Side-chain changes in a nanobody designed against a pyridoxamine 5'-phosphate oxidase family protein

The target is a pyridoxamine 5'-phosphate oxidase family protein from Actinomycetota.

Target sequence: MSIAVELSDLPDTLAPYPWGYLVTVGPDLRAHVLAVPTRFLGGTFLFEAGRSTRANAAARPEVTLVFPPIEPHGYSLLVDGSAVVHDAHIEVRPSTAVLHRPAITASE

Starting nanobody, numbered sequentially rather than by an antibody scheme: QLQLVESGGGLVQAGGSLRLSCTASGSTYDMGWFRQGPGKEREFVAVIFGDGGTIYYVDSVKGRFTISRDNAKNTLYLQMNSLKSEDTAVYYCAATISPRPGKMYWGKGTRVTVSS

Structure prediction before any mutation:
């Protein structure tokens, strides 16, 4: 189940997500995953990142952030964006966002 | 509603310095400076996060600009040294009011023009 999130709503939508994962793609086309605190200001995300994460994002700037739910049965927030690599950190500029959870038919 | 008022912009020769200020009408958590040059999209310049004072700079200003804040005055500063023509832009202050991401507040901007 997915619910589209307008980027103008992203700051408010991020509020229940204190941390997430930055997903980058390595040279072997395997996902590399870095846990990051949620840091979002001025329409962009900013994270400290190590050398391999920065190398992945420089070579393949299309990245994804996954913010897991804190509450049981809650939605994850999935954000696709473009990375800009800086000295010691990565900026991620969001392009799309969705709230997502597994399809569940149980009512309780 | 939080209000942010920037000041300190102006015309300066390349190599010169300016100090920008942004006064908030109340307490803030994260704060930062963003800029928009002629014909360009807005870009981050420097930010200071409330979660321990973590600071980031865009590479093009690192070593030349210094962000700081005075919480007693609800004021954010940007000390800009060794200014270049590429630094010409409208500089905007941005802030949040809580530890969790949420509504973002923006100033109206202050213009900086660097002449060669």

Every structure and binding outcome described here is computed rather than measured.

1. Q: In the starting design, our first parent, binder Tyr56 hydrogen-bonds to the target's Arg39 and Glu48 backbone and lies against Leu46, Phe47, Glu48 and His89. Is Y56H good or bad for binding? A: Bad, by a large predicted margin. The nanobody no longer has a reliable placement on the target. Histidine is smaller and more polar, so it probably cannot both cover this surface and reach the same hydrogen-bond partners. The parent stays.

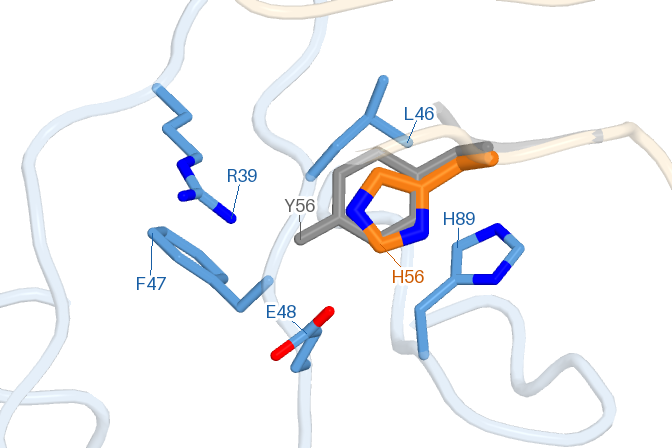
Y56H beside target Arg39, Leu46, Phe47, Glu48 and His89, with the old side chain gray, the new one orange and target residues blue. Throughout, dashed lines are the polar contacts of just the one model drawn; the text counts only contacts that most of the models share.

2. Q: Binder Phe49 rests on target Arg39, Leu41 and Leu46, overlapping the patch that binder Tyr56 covers. Is binding enhanced by F49H+Y56D? A: No, predicted binding is greatly diminished. No convincing complex forms in the model. Both mutations remove hydrophobic surface, and aspartate may also be repelled by target Glu48, but this round cannot divide the blame between them.

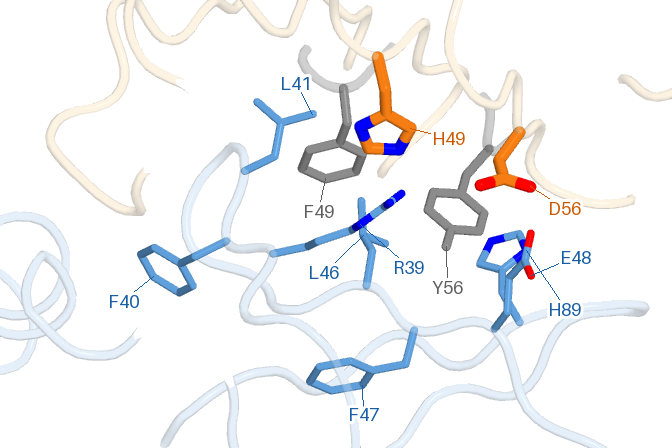
F49H+Y56D with target Arg39, Leu41, Leu46, Glu48 and His89.

3. Q: Binder Gly32 only grazes target Leu41, while binder Phe49 covers target Arg39, Leu41 and Leu46. Could G32T+F49I give a tighter hold? A: No, a far looser hold is predicted. The binding arrangement becomes uncertain. Threonine may crowd the target's leucine, and branched isoleucine may be a poor substitute for a flat ring; either could account for the loss.

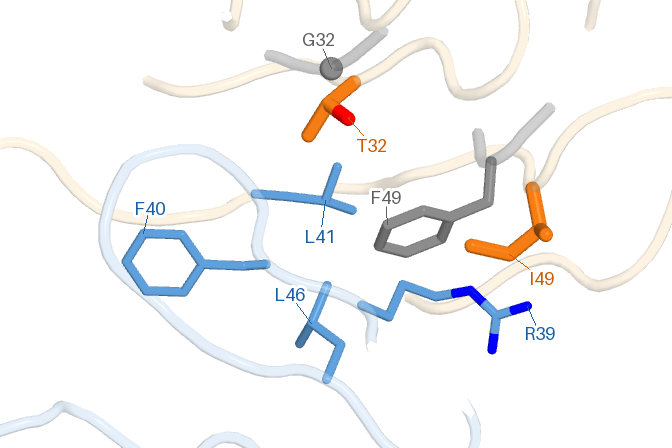
G32T+F49I with target Arg39, Phe40, Leu41 and Leu46.

4. Q: Binder Gly102 shares a backbone-to-backbone hydrogen bond with target Pro11. Evaluate G102Y: better binder, worse binder, or equivalent? A: Equivalent, as modelled. Tyrosine keeps the bond and spreads over target Pro11, Leu14, Ala15, Thr38 and Phe40, but binder Pro101 loses its contacts with target Leu14 and Thr38. The gain at one position plausibly cancels the loss next door, and the parent is retained.

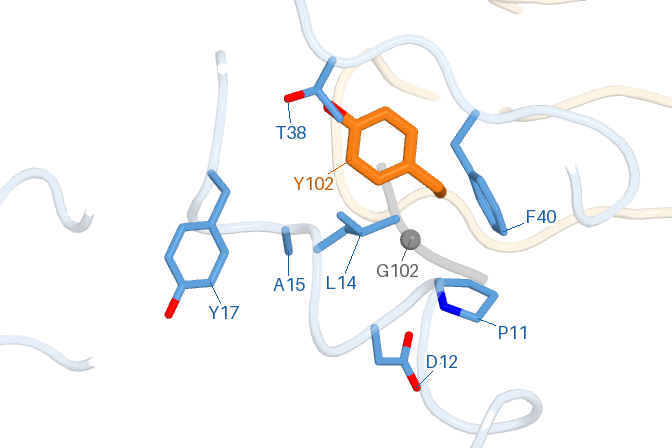
G102Y with target Pro11, Leu14, Ala15, Thr38 and Phe40.

5. Q: Binder Arg100 touches target Ala15 and hydrogen-bonds to its backbone. Good or bad for binding: R100S? A: Neither good nor bad in the prediction. Serine makes the same kinds of contact with that alanine, which suggests that arginine's length and positive charge add little here. The mutation is not carried forward.

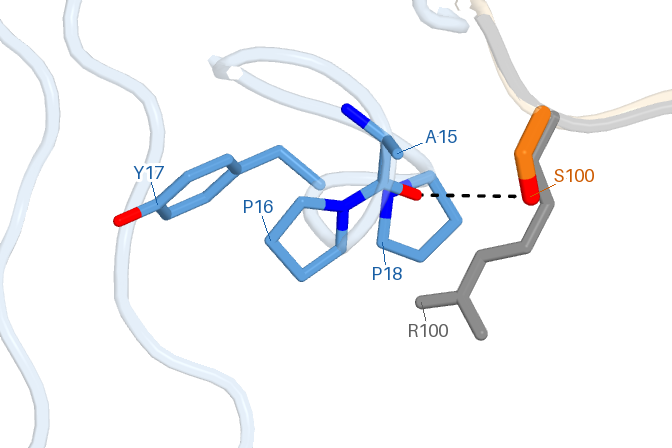
R100S with target Ala15, Pro16, Tyr17 and Pro18.

6. Q: Binder Gly32 has no side chain and makes only faint contact with target Leu41. Is binding enhanced by G32S? A: No, it is predicted to be sharply diminished. The model cannot place this variant with confidence. Since serine is small, the likely lesson is that there is almost no spare room: glycine may leave a hollow for the leucine, or allow nearby binder side chains to settle around it.

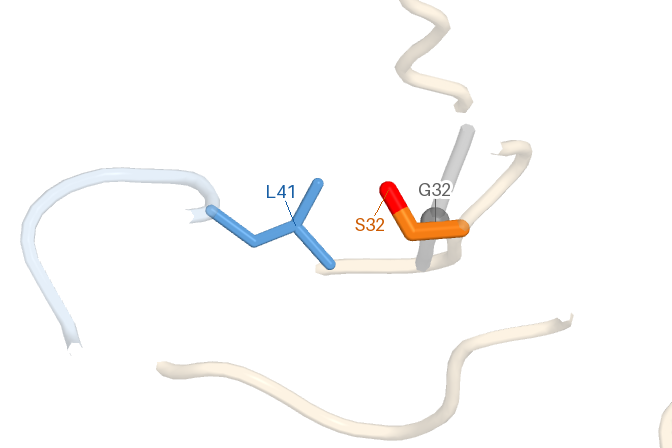
G32S next to target Leu41.

7. Q: Binder Gly102 meets target Pro11 through a hydrogen bond between backbones. Could G102A give a tighter hold? A: No, the computed hold stays similar. Alanine merely brushes target Pro11 and Ala15, the hydrogen bond disappears, and binder Pro101 lets go of target Leu14 and Thr38. Losing these at no clear cost suggests that this part of the loop contributes little in the parent, which remains unchanged.

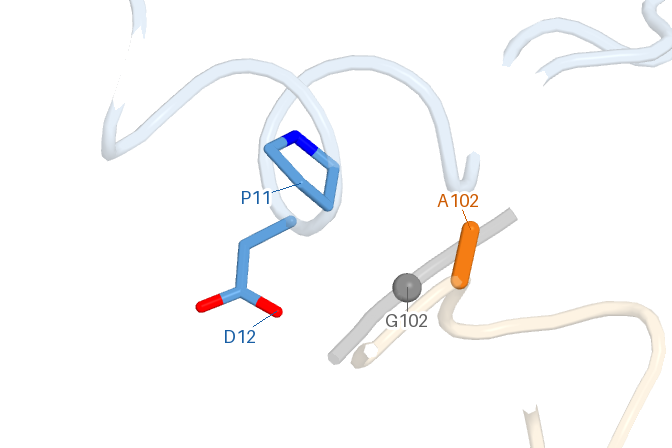
G102A with target Pro11 and Asp12.

8. Q: Binder Asp30 sits against target Leu41. Evaluate D30S: better binder, worse binder, or equivalent? A: A much worse binder, by prediction. No dependable complex emerges. The contacts do not explain so large a loss, since aspartate is no natural partner for leucine. It may help shape the binder's own loops, but that is conjecture.

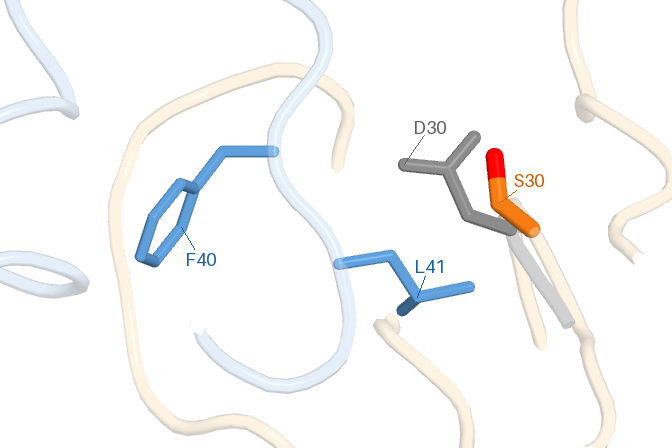
D30S, laid onto the parent's pose, with target Phe40 and Leu41.

9. Q: Binder Pro101 lies against target Leu14 and Thr38, and binder Met104 against target Phe40, Leu41 and Gly42. Good or bad for binding: P101F+M104A? A: Good, with a large predicted gain, and this variant becomes the parent. Yet Phe101 only skims target Pro11 and Ala15, and Ala104 hardly reaches target Leu41 and Gly42, so their contacts do not explain the result. Removing a rigid proline or a long methionine may let the loop settle more comfortably. Neither mutation can be credited alone.

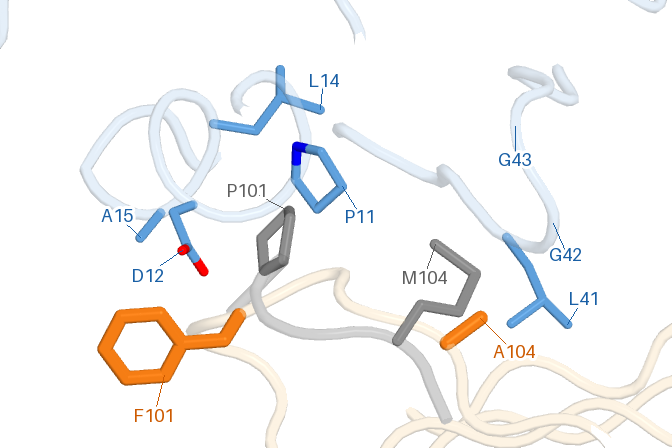
P101F+M104A with target Pro11, Leu14, Ala15, Leu41 and Gly42.

10. Q: In the new parent, binder Val47 and Phe49 both press on target Leu41 and Leu46, and the ring also meets target Arg39. Is binding enhanced by V47W+F49S? A: No, expected binding is severely diminished. The nanobody finds no well-defined position. A ring added at one site apparently cannot replace a ring removed nearby: tryptophan may be too bulky, serine may leave a gap, or both.

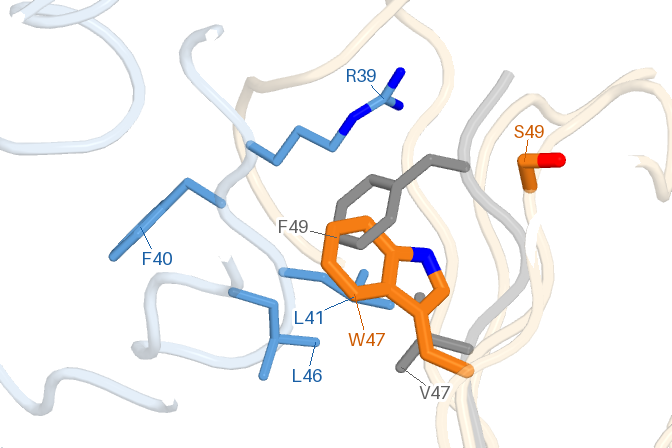
V47W+F49S with target Arg39, Phe40, Leu41 and Leu46.

11. Q: Binder Phe49 contacts target Arg39, Leu41 and Leu46, while binder Thr96 just reaches target Leu41. Could F49N+T96S give a tighter hold? A: No, the modelled hold is much looser. The complex is too uncertain for new contacts to be read. Polar asparagine facing the leucines is the likelier cause, although the methyl group lost at binder position 96 could matter too.

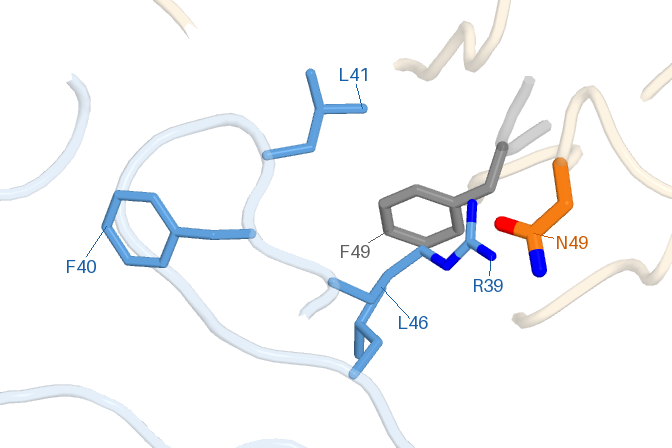
F49N with target Arg39, Phe40, Leu41 and Leu46.

12. Q: Binder Ala95 makes marginal contact with target Leu41. Evaluate A95N: better binder, worse binder, or equivalent? A: Equivalent in the prediction, so the parent stays. Asparagine has no consistent contact with the target and seems to be accommodated without contributing. Compare binder Gly32: a faint contact with the same leucine does not, by itself, tell you whether a position tolerates change.

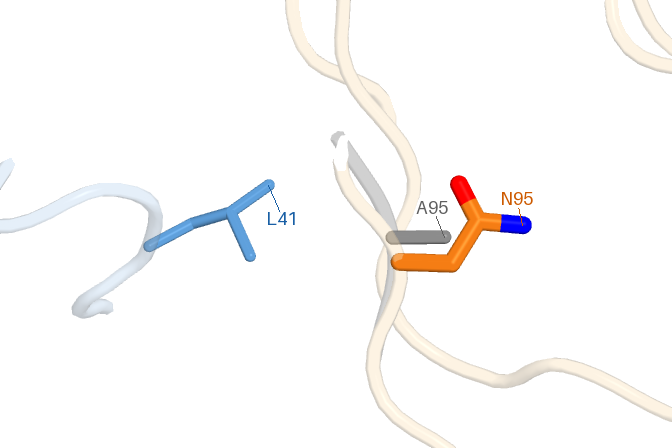
A95N with target Leu41.

13. Q: Binder Gly32 lies just within reach of target Leu41. Good or bad for binding: G32L? A: Bad, with a steep fall in predicted binding. The model offers no trustworthy placement. Leucine matches the hydrophobic character of this patch, yet it fails as serine did alone and threonine did in combination. That points to size, more than polarity, as the probable obstacle.

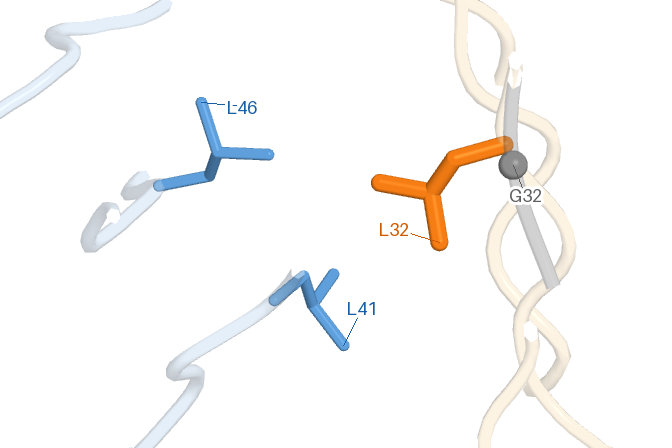
G32L with target Leu41 and Leu46.

14. Q: In the present parent, binder Gly102 only brushes target Pro11. Is binding enhanced by G102T? A: No, computed binding is essentially unaltered. Threonine rests against that proline and hydrogen-bonds to its backbone. The added contact is local, and the bond may do little more than replace one made with water. The parent keeps its glycine.

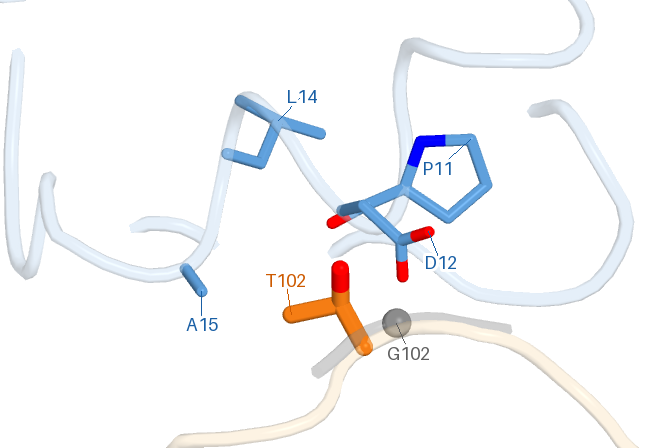
G102T with target Pro11, Asp12, Leu14 and Ala15.

15. Q: The ring of binder Phe49 spans target Arg39, Leu41 and Leu46. Could F49M give a tighter hold? A: No, a looser hold is predicted. Methionine still touches the arginine but loses both leucines, and binder Tyr56 loses its hydrogen bond to the backbone of target Glu48. Hydrophobicity alone seems insufficient: the rigid ring probably fills this site and helps keep the nearby tyrosine aligned.

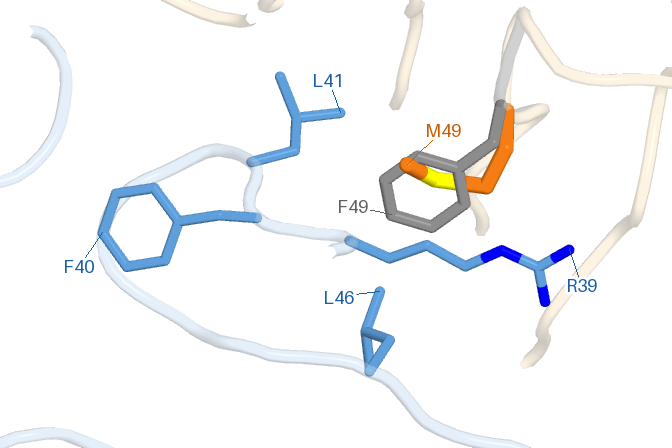
F49M with target Arg39, Phe40, Leu41 and Leu46.

16. Q: Binder Phe49 leans on target Arg39, Leu41 and Leu46, and binder Lys103 scarcely meets target Pro11. Evaluate F49I+K103R: better binder, worse binder, or equivalent? A: A far worse binder, as modelled. No clear binding arrangement remains. The lysine-to-arginine mutation preserves charge at a peripheral site, so suspicion falls on the lost ring. That agrees with rounds 3 and 15, though neither isolates F49I.

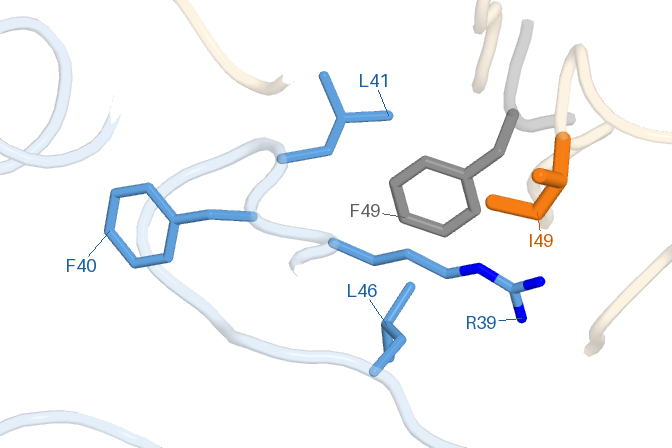
F49I with target Arg39, Phe40, Leu41 and Leu46.

17. Q: Binder Asp51 forms a salt bridge with target Arg39. Binder Tyr56 hydrogen-bonds to that arginine and the target's Glu48 backbone, lying against both residues as well as Leu46, Phe47 and His89. Good or bad for binding: D51T+Y56T? A: Bad, and the predicted loss is large. Thr51 makes no lasting target contact, while Thr56 touches and hydrogen-bonds to target His89 alone. Binder Thr54 also stops resting against target Arg39. Dismantling the network around this arginine is a likely cause, with each mutation's share unknown.

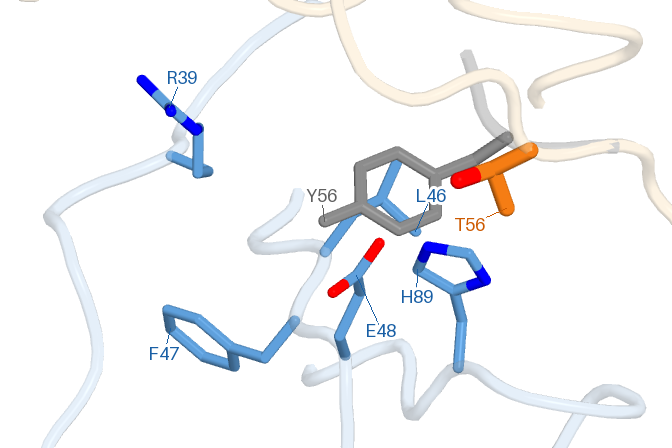
Y56T with target Arg39, Leu46, Phe47, Glu48 and His89.

18. Q: With P101F+M104A in the parent, binder Gly102 makes only glancing contact with target Pro11. Is binding enhanced by G102Y in this setting? A: Yes, predicted binding is enhanced, and the mutation is kept. Tyrosine covers target Pro11, Leu14, Ala15, Thr38 and Phe40, a mostly hydrophobic patch that alanine and threonine did not span. In round 4 the same coverage came at the expense of binder Pro101's contacts. Here no such trade appears, which may explain the different outcome.

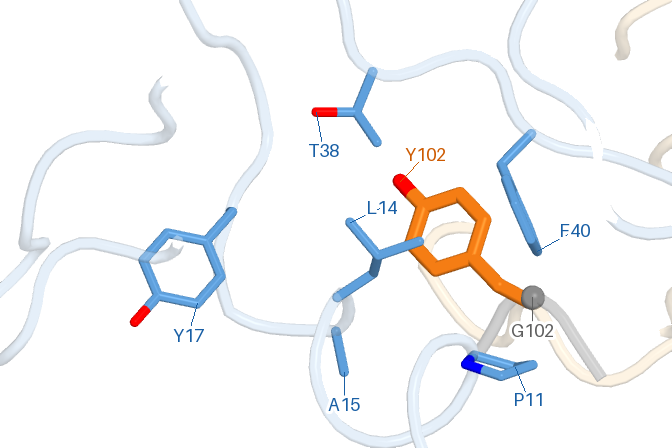
G102Y with target Pro11, Leu14, Ala15, Tyr17, Thr38 and Phe40.

The best design in the series carries P101F+G102Y+M104A. It is predicted to bind far better than the starting design, and its interface is modelled with confidence.

Final sequence: QLQLVESGGGLVQAGGSLRLSCTASGSTYDMGWFRQGPGKEREFVAVIFGDGGTIYYVDSVKGRFTISRDNAKNTLYLQMNSLKSEDTAVYYCAATISPRFYKAYWGKGTRVTVSS

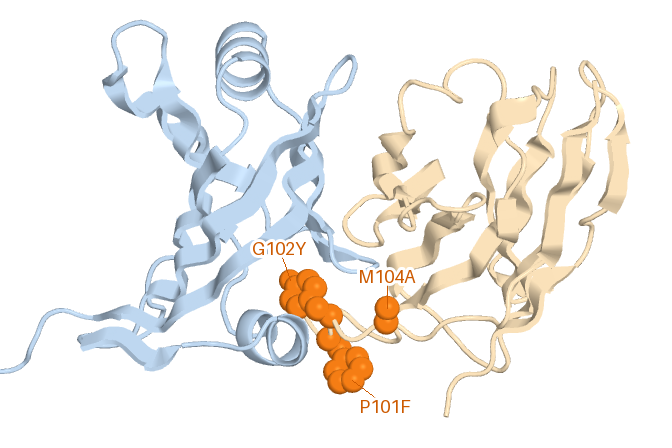
The whole final complex, with the target pale blue, the binder pale orange and the side chains changed by P101F+G102Y+M104A as orange spheres.

What does this target want from a binder? The predictions favor aromatic side chains over the surface formed by target Arg39, Leu41 and Leu46. Binder Phe49 supplies a flat hydrophobic ring, and binder Tyr56 combines a ring with hydrogen bonding. The binder's Asp51 and Thr54 give the arginine an acidic and a polar partner. Binder Phe34, Phe44, Val47 and Trp106 extend the hydrophobic face, and binder Lys62 pairs with target Asp87, though none of these supporting residues is tested alone.

Near target Leu41, the predictions favor keeping glycine at binder position 32 and aspartate at 30. For the patch around target Pro11, Leu14 and Phe40, they favor tyrosine at binder position 102, provided it comes with the Phe101 and Ala104 pair. Binder positions 95 and 100 each tolerate the substitution tried.

The changes to avoid in the binder, according to these predictions, are adding a side chain at 32, exchanging Asp30 for serine, replacing Phe49 with a polar or non-aromatic residue, and shortening Tyr56.